Mutating a minibinder against a UspA domain-containing protein

The binder covers a largely helical surface of an archaeal UspA domain-containing protein. Hydrophobic side chains, several of them aromatic, form a broad patch there, bordered by charged residues and by a loop with exposed backbone. The structures and outcomes described here all come from computation, and none has been verified by measurement.

Target sequence: MWKNILVAFDGSDHAMWALDRAIEIGKKDQSKITVFYALKHNFKRVTPTIFPFFSQDEDPFSLDPATEARVYQSQKNMAARILKEAGKKLEESGLEYDLELIENVGPVDAAMELVKLREIDLLIVGARGVHGPIERLVLGSVTSGIVNKVCEANILIIRTACSA

Starting binder, 74 residues: MSYSAEDVIIIGLIFLNMSESDREEFKEKYRDGKSRLISIVEQLRKLLKSTSSIGLKEHLQEMVDAIEPYLEEN

Folding the sequences together gives this model.
């Protein structure tokens, strides 16, 4: 019996399948479902390859602060809309739920914190689909990190349908 | 060069939020932009086809629309 279920969510089809599975399981046990979206921007990783004029030896390797703030607000707006879609599915389920937009923390660390804070007993995550042998699963970096670092809840990985 | 889905989304959001002067400076100074922008748009369109989230689809389409003019202008 699962009392408190946590779902890692980014709006992808894998995350939607994880949410659908969480609702299915939660209906059997009348579980409370928490869905989170962890927002941590990584402008410094992408700007040097797209915007080389930002990578001057004498200048900081970053976007202009005003542009960076607008990008971050745009990320938050997108995350809020994605979470609202999860909320609509959860409202229709009749289950008790919470939606969490977690800022400035990566998804693995957010999961570790929420598992403790919400006394999560089941964490449900999507896995990335693979082309190749069915018995071999290629996990996304977030899912792999969760499996390796989150030890206080059971973890259920929702695979994509086999495409071969 | 291939970007992760997260990187592609961040890049798309940058294009949506650049000022007009930033856009003009980008056009003038971007040394290998066309091939990279083509790859980014292709990845955004692939994400568009593989997501059922209405909110994510709308944002992905806005990103494509913000980048595409650079592919048509030399």
């Amino acid at each position: 019996m699962w009392k408190n279920i946590l779902v890692a969510f980014d709006g992808s089809d894998h995350a939607m399948w994880a949410l659908d599975r969480a609702i299915e399981i939660g209906k059997k046990d009348q579980s409370k479902i928490t869905v989170f979206y962890a927002l941590k921007h990584n402008f410094k990783r992408v700007t040097p390859t797209i915007f080389p004029f930002f990578s001057q030896d004498e200048d900081p390797f970053s976007l202009d602060p005003a542009t960076e703030a607008r990008v971050y607000q745009s990320q938050k707006n997108m995350a809020a809309r994605i979470l609202k879609e999860a909320g609509k599915k959860l409202e229709e389920s009749g289950l008790e739920y919470d939606l969490e937009l977690i800022e400035n923390v990566g998804p693995v660390d957010a999961a570790m914190e929420l598992v403790k804070l919400r006394e999560i007993d089941l964490l449900i995550v999507g896995a990335r689909g693979v082309h190749g042998p069915i018995e071999r699963l290629v996990l996304g970096s977030v899912t792999s990190g969760i499996v390796n670092k989150v030890c206080e809840a059971n973890i259920l990985i929702i695979r994509t349908a086999c495409s071969a | 060069m291939s970007y992760s889905a997260e990187d592609v989304i961040i890049i798309g959001l940058i294009f949506l939020n650049m000022s007009e002067s930033d856009r003009e400076e980008f056009k003038e100074k971007y040394r290998d932009g066309k091939s990279r922008l083509i790859s980014i748009v292709e990845q955004l369109r692939k994400l568009l086809k593989s997501t059922s989230s209405i909110g994510l689809k709308e944002h992905l389409q806005e990103m494509v629309d913000a980048i595409e003019p650079y592919l048509e202008e030399n």

The binder's first helix lies across the hydrophobic patch, with Ile10, Ile11 and Ile14 against target residues including Phe43, Val46, Ile50 and Phe51. Its loop at positions 51 to 53 hydrogen-bonds to the target's Gly11, Asp13 and Glu85, and its fourth helix meets the target's Met78, Arg81 and Ile82. Each step applies mutations to the incumbent, the best design so far, which is initially the starting binder.

1. R31Y/I54L, when placed in the incumbent, is predicted to shift binding unfavorably. Binder loop position 31 makes no steady target contact with either side chain. Position 54, at the start of the fourth helix, bonds to the target's Glu85 through its backbone, and leucine does this just as isoleucine did. Elsewhere, binder Phe15 leaves target Phe51 and binder Asp22 loses its bond to target Thr67, while other contacts form. The mutated positions offer no clear explanation, and the incumbent stays.

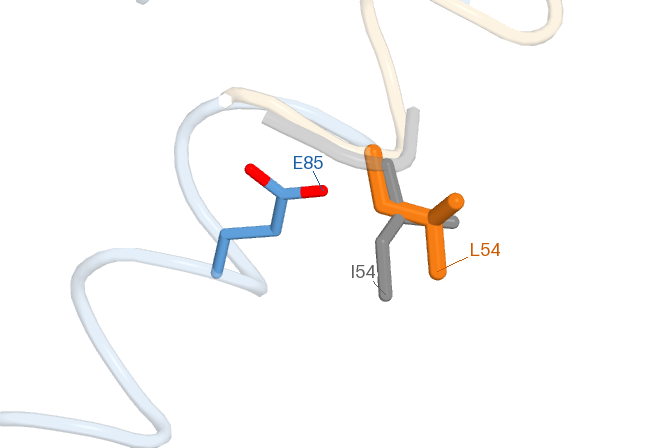
I54L beside the target's Glu85, with the old side chain in gray, the new one in orange and target residues in blue. The close-ups each come from a single predicted structure, whose polar contacts are dashed; the text follows the consensus of the predictions, so the two can differ.

2. Should the binder carry F15D/Y30V/I54R, its predicted affinity will fall sharply. The variant cannot be placed on the target with confidence, so its contacts are unknown. In the incumbent, Phe15 of the first helix rests on target Phe51, which the binder's loop residue Tyr30 also grazes. Putting a carboxylate beside that ring is a plausible cost, although the loss of Tyr30 or the new arginine at the Glu85 contact could also matter. All three mutations are dropped.

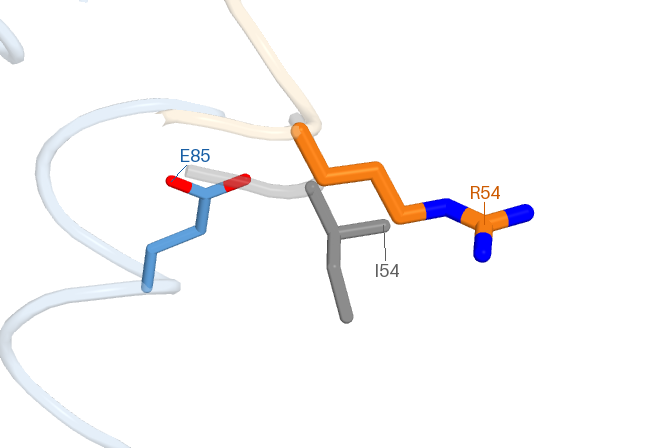
I54R, shown with the target's Glu85.

3. If H59G/M63R is made, the binder is expected to bind much worse. His59, in the fourth helix, lies against target Met78 and Arg81, whereas glycine scarcely reaches them. Binder Arg63 makes firmer contact with Met78 than methionine did, but binder Glu58 loses its salt bridge to Arg81. Glycine both removes a packing surface and tends to loosen helices, which may account for the decline. The incumbent is retained.

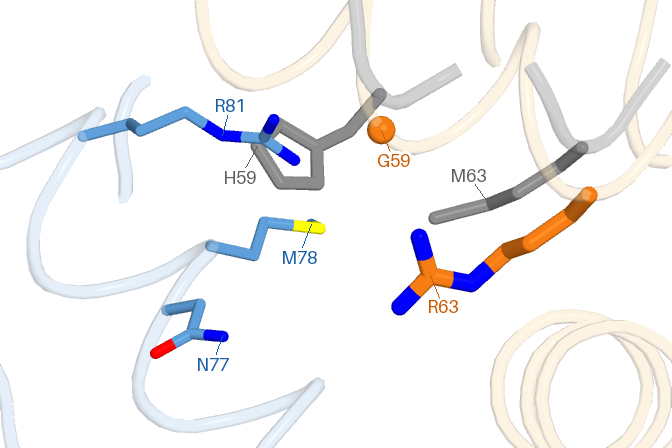
H59G/M63R near the target's Asn77, Met78 and Arg81.

4. For the I14M/N17E/S52H variant, the modelled interface binds worse. In the first helix, Glu17 keeps the contacts of asparagine and adds a salt bridge to target Arg70 and a hydrogen bond to target Ser74. In the binder's loop, His52 preserves the bonds to target Asp13. However, binder Met14 loses isoleucine's contact with target Phe51, and binder Phe15 loses that ring too. The lost hydrophobic packing may outweigh the polar gains, and the set is discarded.

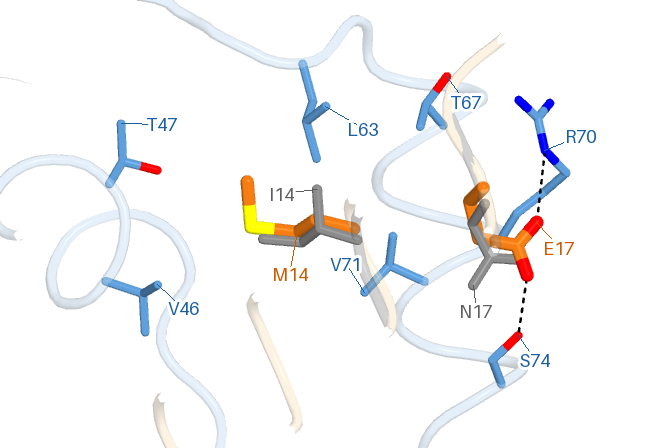
N17E and I14M among target residues including Leu63, Arg70, Val71 and Ser74.

5. In the D22M/G55A variant, the binder's predicted hold on the target is stronger. Asp22, in the second helix, hydrogen-bonds to target Thr67; methionine instead packs against Thr67 and Phe61. In the fourth helix, Ala55 keeps glycine's backbone bond to target Glu85 and adds a methyl group against target Arg81 and Ile82. Both mutations plausibly bury more nonpolar surface, and alanine also favors a helix, but their shares cannot be separated. Although binder Phe15 again loses target Phe51, this variant becomes the incumbent.

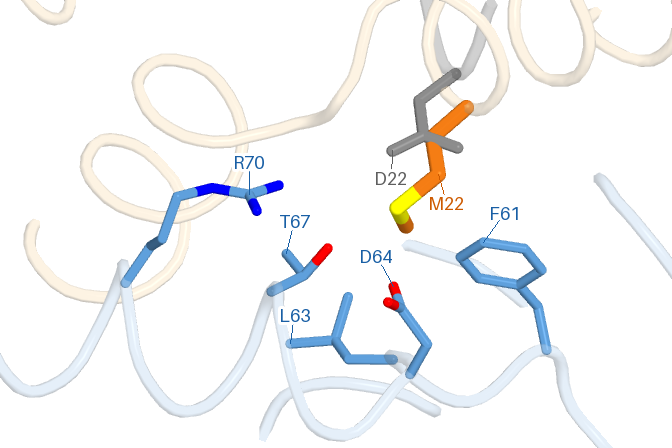
D22M with the target's Phe61, Leu63, Asp64, Thr67 and Arg70.

6. M22F/L47A/A55S, introduced into the incumbent, shifts computed binding very unfavorably. Binder Phe22 touches target Phe61 but no longer Thr67. Shortening Leu47, in the third helix, removes its packing on target Val130 and His131. Binder Ser55 gains a hydrogen bond to target Glu85 but gives up Ile82. Each position loses some packing, which the extra bond apparently cannot repay, so none of these mutations is kept.

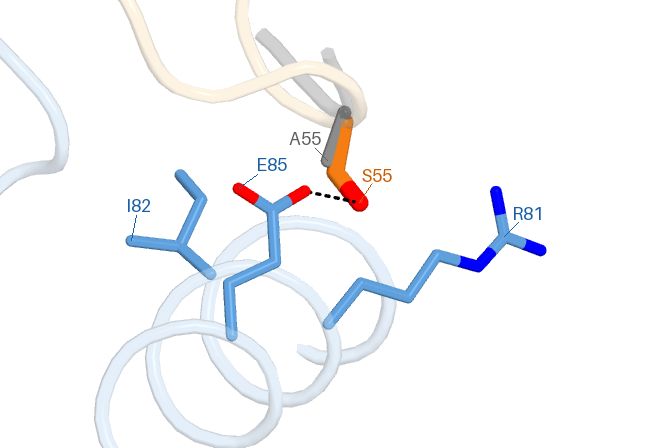
A55S beside the target's Arg81, Ile82 and Glu85.

7. Should the binder carry L13Y/S50Y, its affinity is expected to fall. In the first helix, Tyr13 extends leucine's contact with target Gln75 to Ser74. At the end of the third helix, Tyr50 only brushes target Asp13, as serine did. Meanwhile binder Ala55 loses target Ile82 and binder Lys29 loses target Phe54, though a few contacts appear elsewhere. The cause is unclear from these exchanges, and the incumbent stands.

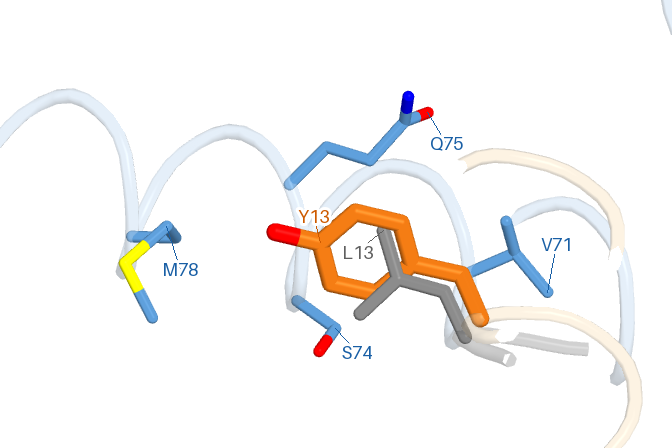
L13Y facing the target's Val71, Ser74, Gln75 and Met78.

8. If A5E/S50V/A55S is made, the binder is predicted to bind far worse. Ala5, early in the first helix, sits against target His131, while glutamate finds no steady partner. Binder Val50 gains a backbone hydrogen bond to target Asp13, and binder Ser55 again trades target Ile82 for another bond to Glu85. As in step 6, new hydrogen bonds seem to be poor compensation for lost packing. The variant is set aside.

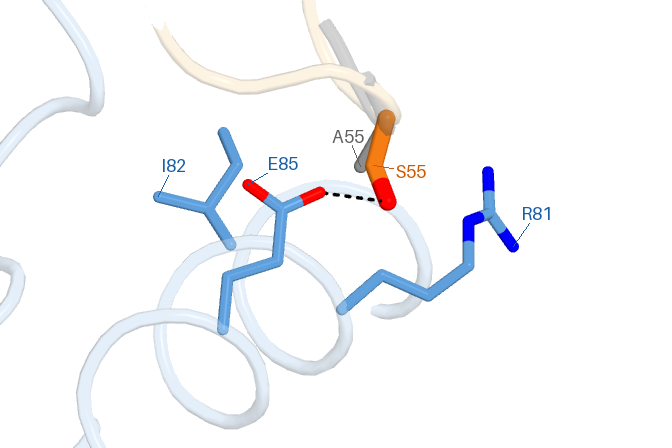
A55S and the nearby target residues Arg81, Ile82 and Glu85.

9. For the D7P/I10T/A55D variant, the computed interface binds much worse. Pro7 removes the first helix's salt bridge to target Arg45 and may distort that helix. Binder Thr10 still reaches target Phe43 and Val46, but brings a hydroxyl into a hydrophobic site. Binder Asp55 puts a negative charge close to target Glu85, where repulsion is likely, and no longer bonds to it. The binder shifts on the target, and any of the three could be responsible. The incumbent is unchanged.

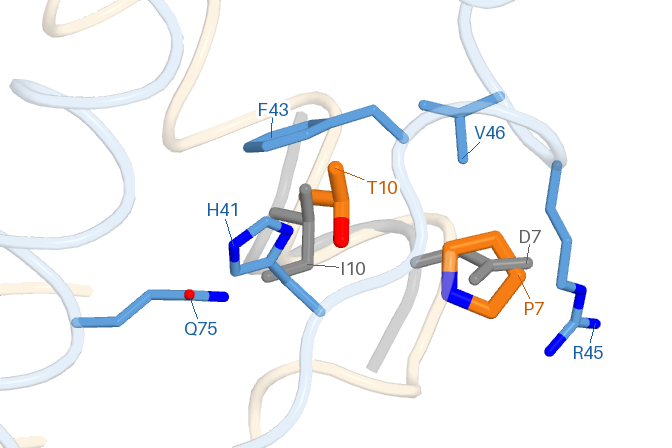
I10T and D7P with the target's His41, Phe43, Arg45, Val46 and Gln75.

10. In the I11Y/N17Y/F26I variant, the modelled hold on the target is far weaker. Binder Tyr11 keeps target Ile50 but loses Val46. Binder Tyr17 gains target Ser74 while losing the backbone bond to Arg70. In the second helix, Phe26 nestles among target Phe51, Phe53 and Phe54, whereas isoleucine only skims Phe53. Leaving this aromatic cluster is a likely contributor to the decline, and the mutations are rejected.

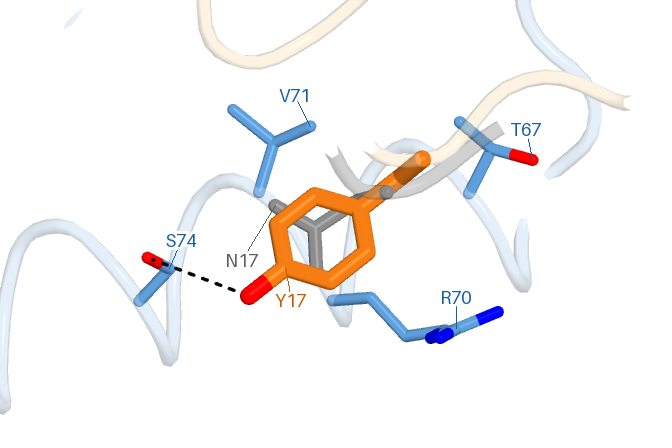
N17Y beside the target's Thr67, Arg70, Val71 and Ser74.

11. L13F/L47R/A55L, when added to the incumbent, is predicted to impair binding severely. Binder Phe13 spreads across target Ser74, Gln75 and Met78. Binder Arg47 abandons target Val130 and His131 for a salt bridge with Asp10. Binder Leu55 loses target Ile82, and the backbone bonds from positions 54 and 55 to target Glu85 both disappear as the binder moves. Leucine may be too bulky to let this helix end approach Glu85. The incumbent remains.

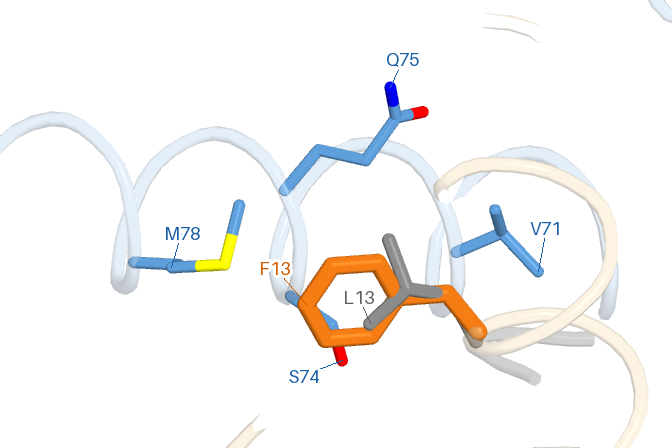
L13F with the target's Val71, Ser74, Gln75 and Met78.

12. Should the binder carry A5V/N17F/H59D, its computed affinity will drop steeply. Binder Val5, like glutamate earlier, loses target His131. Binder Phe17 reaches target Ser74 but, like tyrosine, lacks the backbone bond to Arg70. Binder Asp59 stays on target Met78 and turns a hydrogen bond with Arg81 into a salt bridge. The losses at positions 5 and 17, along with a broken bond from binder Ser52 to target Asp13, may outweigh that gain. Nothing is carried forward.

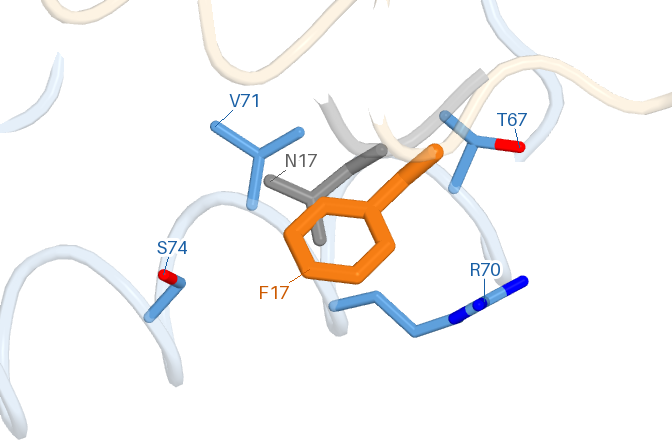
N17F near the target's Thr67, Arg70, Val71 and Ser74.

13. If I11R/L56F/E58K is made, the binder is expected to bind far worse. Binder Arg11 leaves target Val46 and Ile50 and lies against Thr49. In the fourth helix, Phe56 adds contacts with target Gly11 and Met78, but Lys58 reverses the charge that paired with target Arg81. The salt bridge from binder Asp7 to target Arg45 also goes. Both new positive charges look poorly matched to their surroundings, and the incumbent is kept.

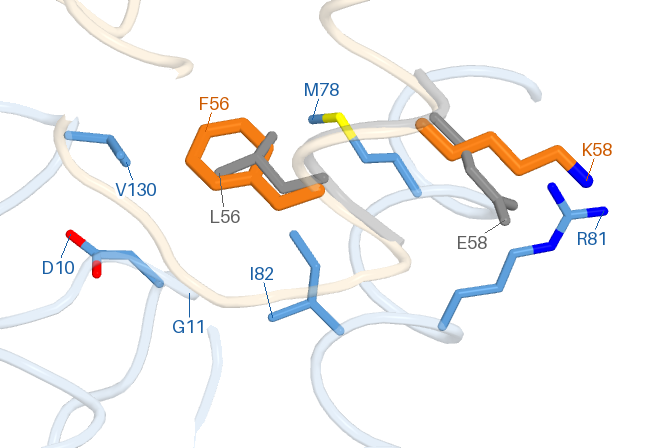
L56F/E58K among target residues including Gly11, Met78, Arg81, Ile82 and Val130.

14. For the S2N/L13F/N17E variant, the predicted interface binds better. Binder position 2 has no steady target contact before or after. Binder Phe13 again covers target Ser74, Gln75 and Met78, and binder Glu17 adds the Arg70 salt bridge and Ser74 hydrogen bond while keeping the backbone bond to Arg70. Binder Ala55 loses target Ile82, so that contact seems dispensable. L13F and N17E each appeared in an unfavorable set, which suggests that their companions were the problem in steps 11 and 4, though neither is tested alone. This variant becomes the incumbent.

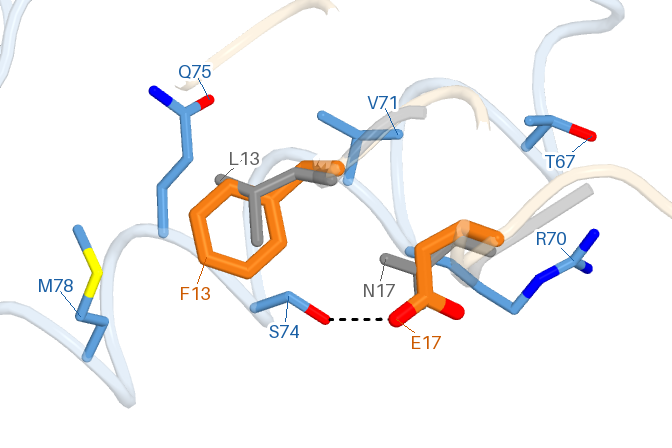
N17E and L13F with target residues including Arg70, Val71, Ser74, Gln75 and Met78.

15. In the D7S/F13D/S53R variant, the binder's computed hold is much weaker. Binder Ser7 loses the salt bridge to target Arg45. Aspartate at binder position 13 hydrogen-bonds to target Ser74 but gives up Met78. In the binder's loop, Arg53 loses serine's bonds to target Gly11 and Glu85, and neighboring loop bonds break as the binder shifts. Disturbing several separate anchors probably explains the large decline, and the incumbent stays.

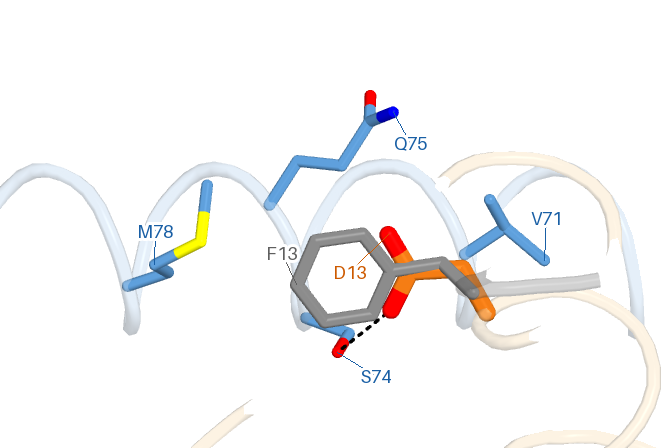
F13D facing the target's Val71, Ser74, Gln75 and Met78.

16. E17D/K29R, when placed in the incumbent, leaves predicted binding about where it was. Binder Asp17 retains the salt bridge to target Arg70 but loses glutamate's packing and hydrogen bonds. Position 29, in the second helix, is marginal either way, with lysine grazing target Phe54 and arginine grazing target Pro60. The charge at position 17 may therefore matter more than the side chain's length. With no clear gain, the incumbent is retained.

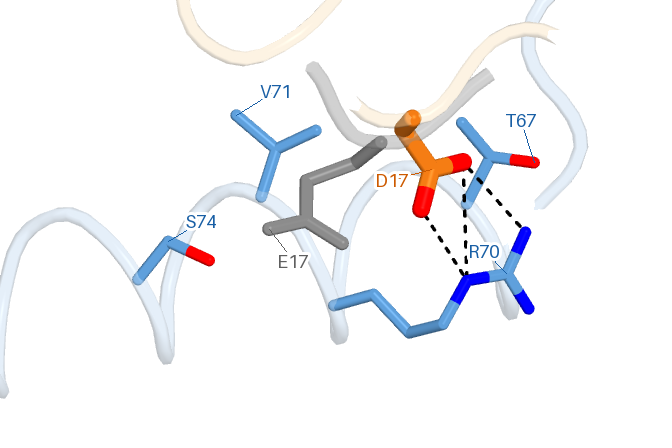
E17D beside the target's Thr67, Arg70, Val71 and Ser74.

The best design is the incumbent from step 14, which carries S2N/L13F/N17E/D22M/G55A. It is predicted to bind far better than the starting binder, and its interface is modelled with confidence.

Final binder: MNYSAEDVIIIGFIFLEMSESMREEFKEKYRDGKSRLISIVEQLRKLLKSTSSIALKEHLQEMVDAIEPYLEEN

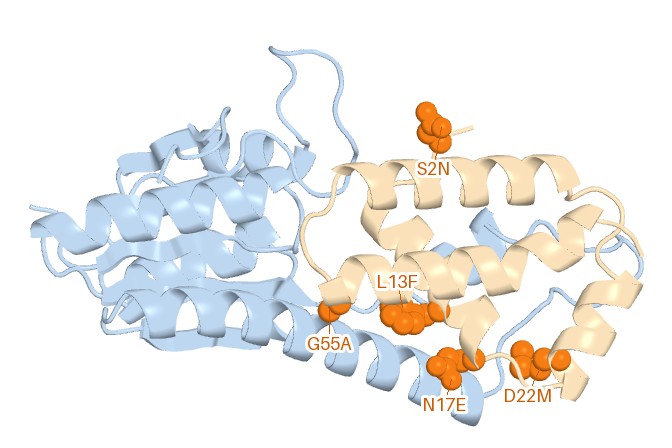
The final complex, with the target in pale blue, the binder in pale orange and side chains that differ from the start as orange spheres.

Because every step changes several residues, the preferences at single positions remain inferences. The predictions favor a hydrophobic center: binder Ile10, Ile11, Ile14, Phe15 and Phe26 over the target's Phe43, Val46, Ile50, Phe51, Phe54 and Leu63. They favor extending it with phenylalanine at position 13, which reaches target Met78, methionine at 22 against target Thr67, and leucine at 47 against target Val130.

Around that center, the predictions favor acidic binder residues at 7, 17 and 58, facing the target's Arg45, Arg70 and Arg81, with His59 against target Met78 and Arg81. Alanine suits binder positions 5 and 55, and the segment from 50 to 55 should keep its hydrogen bonds to target Gly11, Asp13 and Glu85. The predictions argue against charges in the hydrophobic center, aromatic rings at 17, glycine or proline at helical contacts, and bulk or negative charge at 55. An added hydrogen bond or salt bridge seldom appears to repay the packing lost to make it.